Interviewer: The target is an HTH DNA binding protein from Caudoviricetes, or possibly one domain of it: MKEQLAECIRQWMLDNEMTQAEAAVFLETRQPRVNLIVNKKLDTISLGALVSYVELLGFKVKMEITQ

The starting binder is a nanobody: EVQLVESGGGLVQTGDSLRLSCAASGSTSGIDWTAWFRQAPGKQRELVARVFSSGGLRYADFAKVRFTISRDTAKQTVYLQMSSLRPEDTAVYYCAVQANRWAYWGQGTQVTVSS

Modelled complex:
């Protein structure tokens, strides 16, 4: 889950030719956090934070709970 | 594609007000938000304010008191009303739009505040 969200952010940066510093401004966060996202070092980044970033990029996140 | 044209910048005195305009054209139906950023000489670009298509607003801390973002959906224009301008507000102000995964930027408008 987290890796899929981080990959969306990474791909958005590539599509829009953004540096990590520029993406940090856009996402209202700091460059070190963007670096962690891009490199899939997600242990310290909550799922909620990643969902929020992806929604800023115009994606809609659906979660399914199955038994 | 979305095209953005900023206007309203200029040279003003400390304490003056200015209103910046960002006119959007092209494929504007998919806009998720419009925002103003600024970049002072030698500094990184920073958020000033953002308005979401829902009507939600977001301000940077330095802008909360002196600046107001607003939207005229009929004219597809977003405004930044700046009051009590100070020399540190001197920057190129950029309009930006997020639409359908794509980020669009305007050319920027210079605001210069003399002391």
């Amino acid at each position: 889950m987290k890796e899929q969200l981080a990959e969306c952010i990474r791909q958005w940066m590539l599509d829009n030719e953004m540096t990590q510093a520029e993406a940090a401004v856009f996402l209202e966060t700091r460059q070190p956090r963007v670096n962690l996202i891009v490199n899939k070092k997600l242990d310290t980044i909550s799922l909620g934070a990643l969902v929020s970033y992806v929604e800023l990029l115009g994606f809609k996140v659906k979660m399914e709970i199955t038994q | 594609e979305v095209q953005l044209v900023e206007s309203g910048g200029g040279l003003v005195q400390t304490g003056d007000s200015l209103r910046l305009s960002c006119a959007a054209s092209g494929s504007t139906s998919g806009i998720d938000w419009t925002a103003w950023f600024r970049q002072a000489p030698g500094k990184q670009r920073e958020l000033v304010a953002r308005v979401f298509s829902s009507g939600g607003l977001r301000y940077a801390d330095f802008a909360k008191v002196r600046f107001t973002i607003s939207r005229d959906t009929a004219k597809q224009t977003v405004y930044l009303q700046m009051s009590s301008l100070r020399p540190e507000d001197t920057a190129v102000y950029y309009c930006a739009v997020q639409a359908n995964r794509w980020a669009y930027w305007g050319q920027g408008t210079q605001v210069t505040v003399s002391s």

Numbering each chain sequentially, where do they meet?

Designer: On target helices and adjoining loops. The binder's CDR3 meets target W12, D15, N16, F26 and L57, while CDR2 reaches F26, E28 and L56. Binder W33, in CDR1, and framework W105 also rest on target F26. Every structure and outcome here is computed, with nothing measured in a lab.

Interviewer: Is the R101L variant a stronger or weaker binder than the starting design, our reference?

Designer: Neither, it is predicted to be about on par. This CDR3 position trades a salt bridge with target D15 for packing against G58 and F59, keeping its backbone hydrogen bonds to W12 and N16. Binder Q98 also loses its bond to target W12. Gains and losses may cancel, and the reference stays.

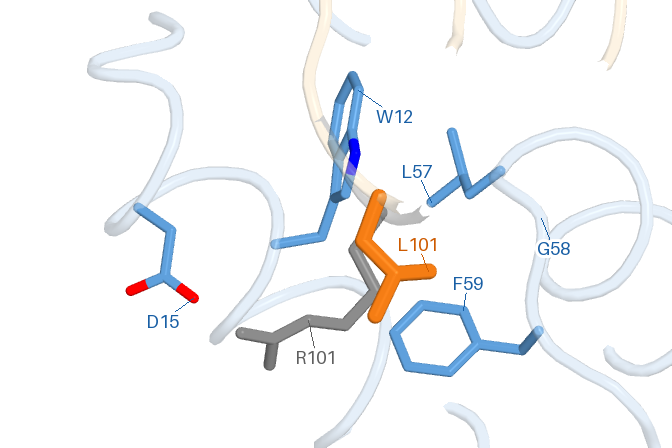
R101L near target W12, D15, G58 and F59, with the old side chain gray, the new one orange and target residues blue. The close-ups each come from a single predicted structure, whose polar contacts are dashed; some don't hold up in repeat predictions, and the text doesn't count them.

Interviewer: Should R58K be considered a gain-of-binding variant?

Designer: No, the modelled effect is neutral, so it is not kept. Lysine at this CDR2 position loses arginine's packing against target E28 but preserves the salt bridge, which suggests that the charge matters most.

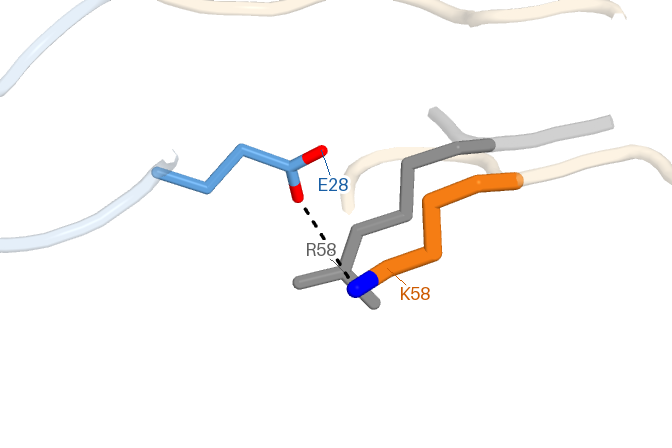
R58K beside target E28.

Interviewer: Is binding enhanced by R101L/W102R/A103L?

Designer: Yes, predicted binding is enhanced, and this becomes the reference. In CDR3, L101 gives up the salt bridge to target D15 and lies against F59. R102 only grazes target D15 and N16, whereas tryptophan rested on D15. L103 keeps alanine's contacts and adds packing against target N16. Binder R50 and R58 gain contacts with target L56, while binder W33 loses its hydrogen bond there. R101L alone is neutral, so the gain probably needs at least one of the other substitutions.

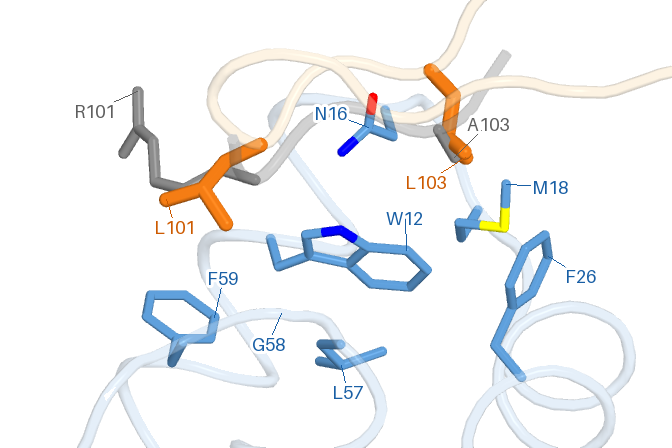
R101L and A103L among target W12, N16, M18, F26 and F59.

Interviewer: Is R50H/L101Y/R102M deleterious to binding?

Designer: Yes, severely so in the prediction, and it is dropped. In the reference, CDR2's R50 hydrogen-bonds to the backbone of target F26 and L56 and pairs with E28. Histidine, shorter and mostly uncharged, may not manage that. But the variant cannot be placed reliably on the target, and any of the substitutions could be responsible.

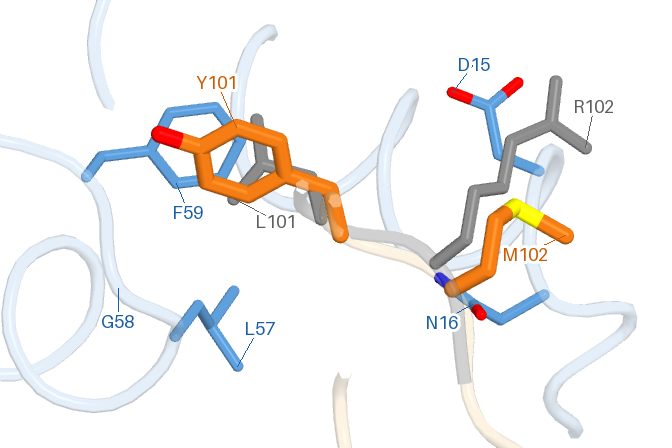
L101Y and R102M near target D15, N16 and F59.

Interviewer: Should T34M go into affinity maturation?

Designer: Yes, it is expected to boost binding, and it joins the reference. Neither threonine nor methionine at this CDR1 position touches the target consistently, so the contacts do not explain the gain.

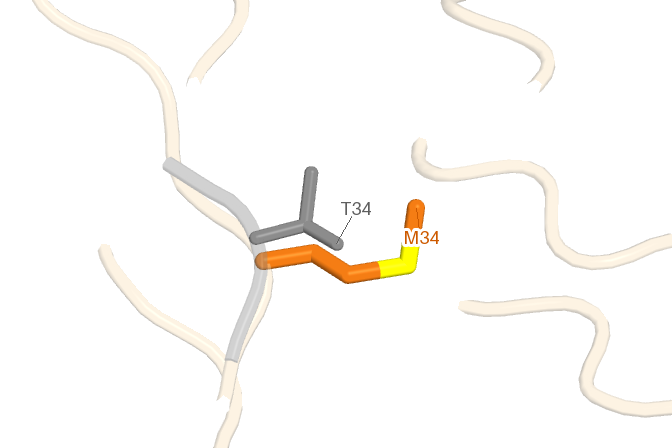
T34M, with no target residue close enough to be drawn.

Interviewer: And Q98S, good idea or bad idea for binding?

Designer: Good idea: predicted affinity rises, and it is carried forward. Glutamine here in CDR3 hydrogen-bonds to target W12 and the backbone of L57, while serine hardly reaches L57. However, binder W33 now bonds to that backbone, the backbone of binder L101 bonds to target W12, and binder D32 settles against target G58. The smaller residue may let its neighbours fit more closely.

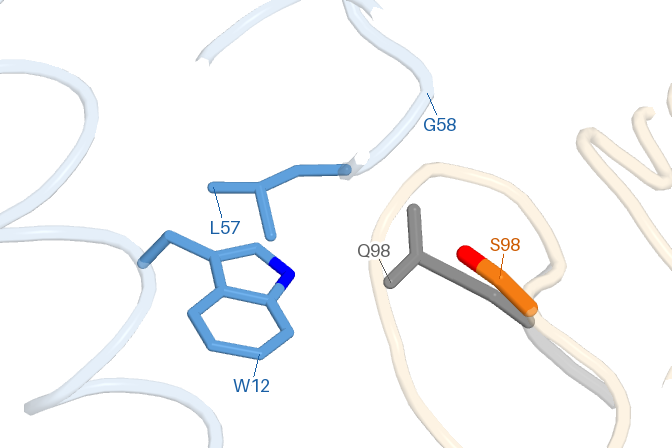
Q98S beside target W12, L57 and G58.

Interviewer: Is R50I stronger or weaker than this reference?

Designer: Much weaker, as modelled, so R50 stays. Isoleucine lies against target V25 and F26 but cannot supply arginine's hydrogen bonds or its salt bridge to E28. The binder shifts, bringing framework R45 to target E17 and E22, while binder W33, R58 and L101 each lose a contact. Arginine's polar bonds appear to hold the binder in position.

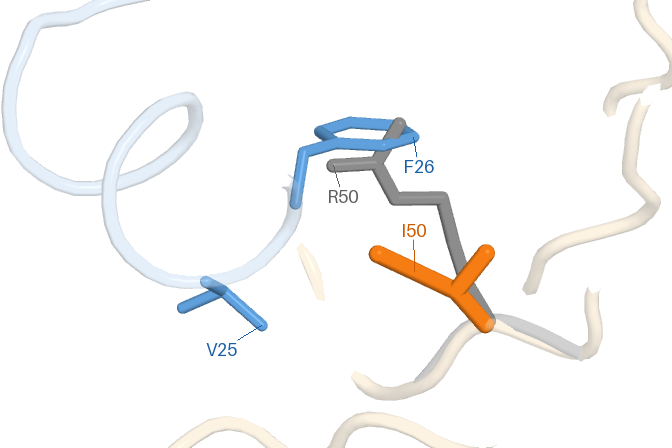
R50I near target V25 and F26, with the old binder laid onto the new pose.

Interviewer: Does R58H count as a gain-of-binding variant?

Designer: No, it is predicted to lose binding and is set aside. Histidine still touches target E28 and hydrogen-bonds to it, but the salt bridge and the contact with L56 disappear. A neutral hydrogen bond seems a poor replacement for a charge pair here.

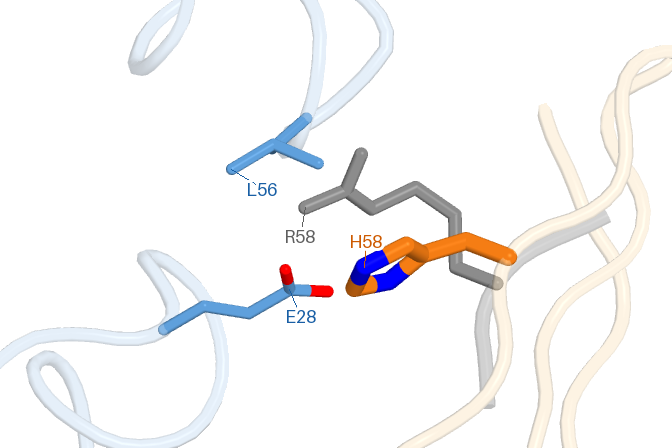
R58H beside target E28 and L56.

Interviewer: Does L101R/R102W/L103G enhance binding?

Designer: No, computed binding is greatly diminished, and the reference stands. No dependable arrangement of the complex emerges. Positions 101 and 102 return to their starting residues, while glycine removes the leucine side chain that nestles among target W12, N16, M18 and F26. Emptying that largely nonpolar patch and loosening the loop could be costly, though this variant does not isolate glycine's effect.

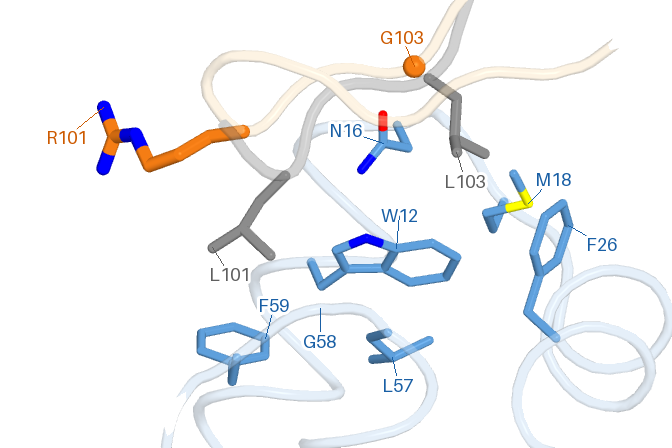
L101R and L103G laid onto the earlier design's pose, near target W12, N16, M18, F26 and F59.

Interviewer: Is R58W deleterious?

Designer: Yes, it is predicted to be strongly deleterious, so arginine remains. Tryptophan leans on target E28 without pairing with its charge, and the L56 contact goes. Together with the lysine and histidine variants, this points to a need for positive charge at binder position 58.

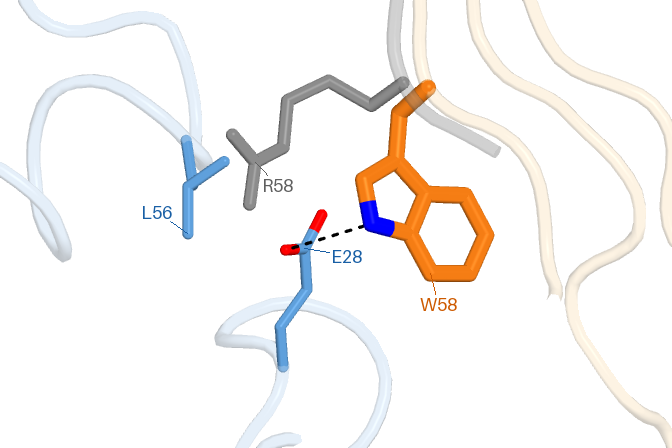
R58W beside target E28 and L56.

Interviewer: Does F52L/R58K/S98G belong in affinity maturation?

Designer: No, it is expected to undermine binding badly, and its placement is too uncertain to read contacts from. It removes the CDR2 ring that rests on target L56, and glycine may make CDR3 floppier. R58K is neutral alone, but in the starting design, so none of these substitutions can be cleared or blamed.

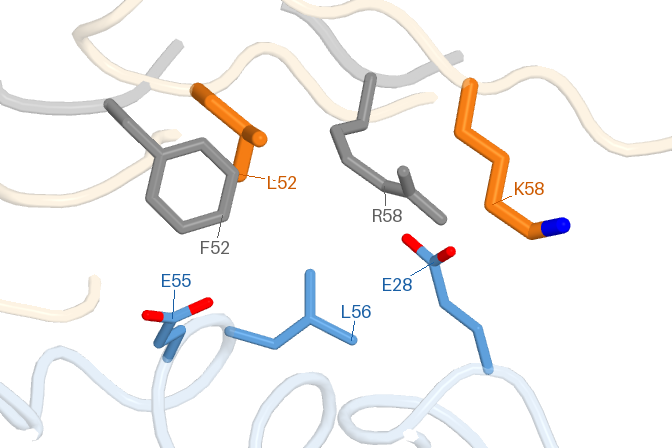
R58K and F52L near target E28, E55 and L56.

Interviewer: L101V, then: good or bad for binding?

Designer: Bad, since modelled binding drops, and leucine stays. Valine keeps the backbone bonds to target W12 and N16 and the packing against G58 and F59. The losses lie elsewhere: binder R102 no longer bonds to the backbone of target D15, and binder R58 leaves target L56. A shorter side chain, branched close to the backbone, may seat the loop differently.

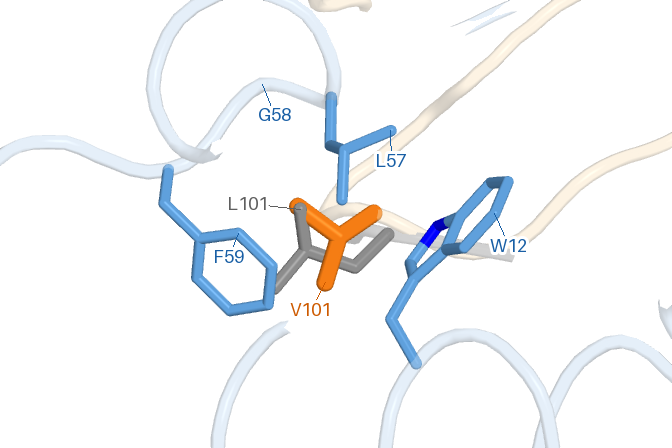
L101V among target W12, L57, G58 and F59.

Interviewer: Does L101F bind more strongly or more weakly than the reference?

Designer: Far more weakly, by prediction, so it is not adopted. Phenylalanine still meets target G58 and F59, but its backbone bond to W12 is lost, and binder D32 comes away from target G58. Since flexible arginine is tolerated here in the starting design, the trouble may be the ring's rigid bulk.

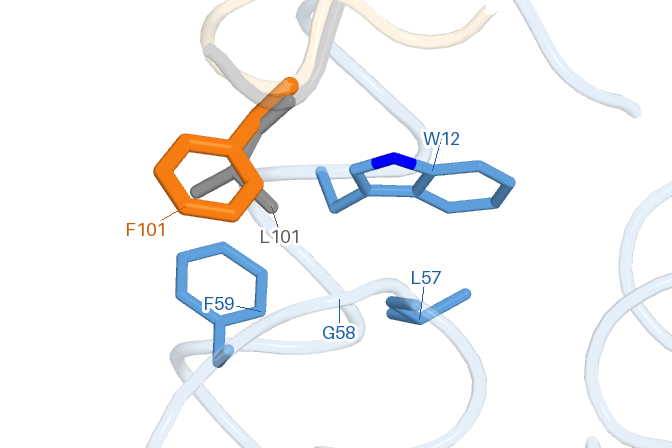
L101F among target W12, L57, G58 and F59.

Interviewer: Would you call L103T a gain-of-binding variant?

Designer: No, computed binding falls sharply, and L103 is retained. The variant has no trustworthy docked position. Threonine is polar and branches near the backbone, which may suit the patch around target W12, M18 and F26 poorly. Size alone is an unlikely explanation, because the starting design docks with alanine here.

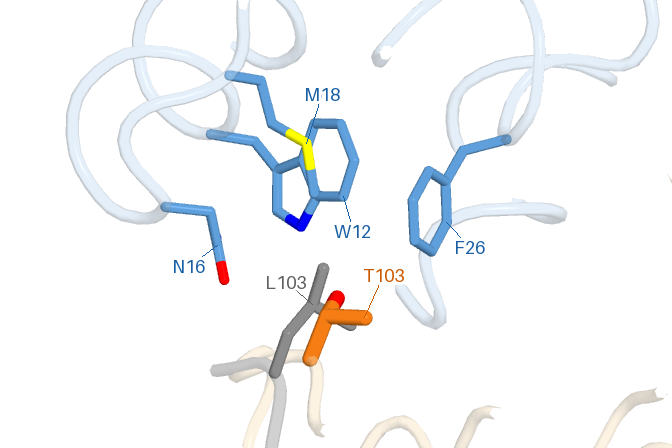
L103T among target W12, N16, M18 and F26.

Interviewer: Is binding enhanced by F52P?

Designer: No, it is predicted to be greatly diminished, and the reference holds. Phenylalanine covers target L56, whereas proline makes no lasting contact. The cost may come from losing that hydrophobic contact, from proline distorting the CDR2 backbone, or both.

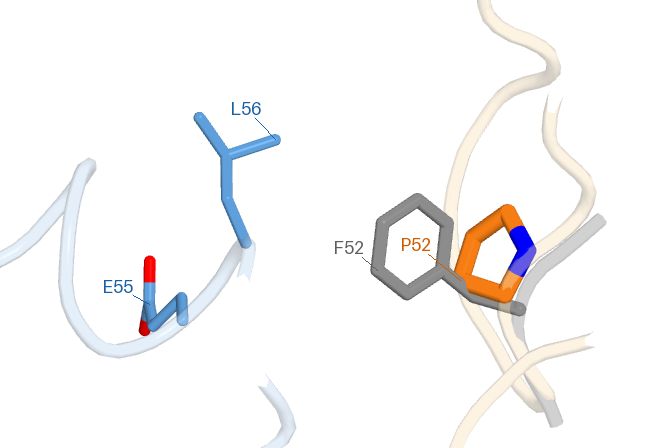
F52P beside target E55 and L56.

Interviewer: Is D32I/R50H/L103I deleterious to binding?

Designer: Yes, heavily so in the model, and it is discarded. I32 touches target G58 as aspartate does. H50 only brushes target E28, without the salt bridge or the bonds to the target backbone. I103 keeps most of leucine's contacts but misses target M18, and binder L101 loses its bond to target W12. Given R50I, position 50 is a plausible cause, though it is not isolated here.

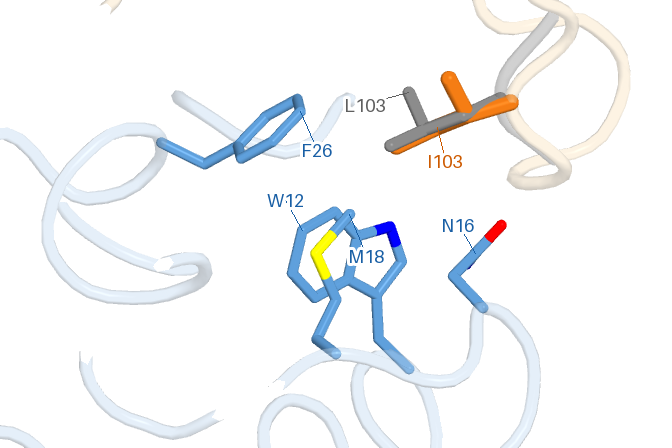
L103I among target W12, N16, M18 and F26.

Interviewer: Which design comes out best overall?

Designer: The one carrying T34M/Q98S/R101L/W102R/A103L. It is predicted to bind far better than the start, with moderate confidence in its interface. Its sequence is: EVQLVESGGGLVQTGDSLRLSCAASGSTSGIDWMAWFRQAPGKQRELVARVFSSGGLRYADFAKVRFTISRDTAKQTVYLQMSSLRPEDTAVYYCAVSANLRLYWGQGTQVTVSS

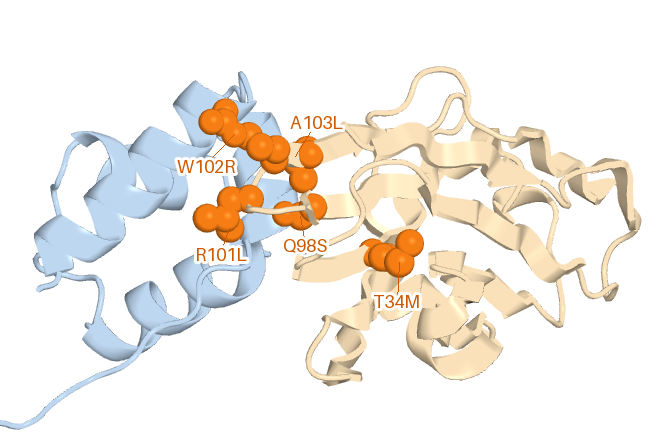
The whole final complex, with the target pale blue, the binder pale orange and the side chains that differ from the start as orange spheres.

Interviewer: What does this target want from a binder?

Designer: The predictions favor positive charge facing target E28: arginine at binder position 50, which also bonds to the backbone of target F26 and L56, and arginine or perhaps lysine at 58. They favor aromatic cover nearby, with binder F52 on target L56, and binder W33, F37 and W105, which no variant changes, on target F26.

In CDR3 they favor leucine at 101, against target G58 and F59, and at 103, among target W12, M18 and F26, with both backbones bonded to target N16. Serine is preferred to glutamine at binder position 98, and methionine helps at 34 for reasons the contacts leave open. Binder R102 meets target D15, though its own contribution is unknown.

In the binder, they argue against removing the charge at 50 or 58, and against proline at 52, valine or phenylalanine at 101, and threonine at 103.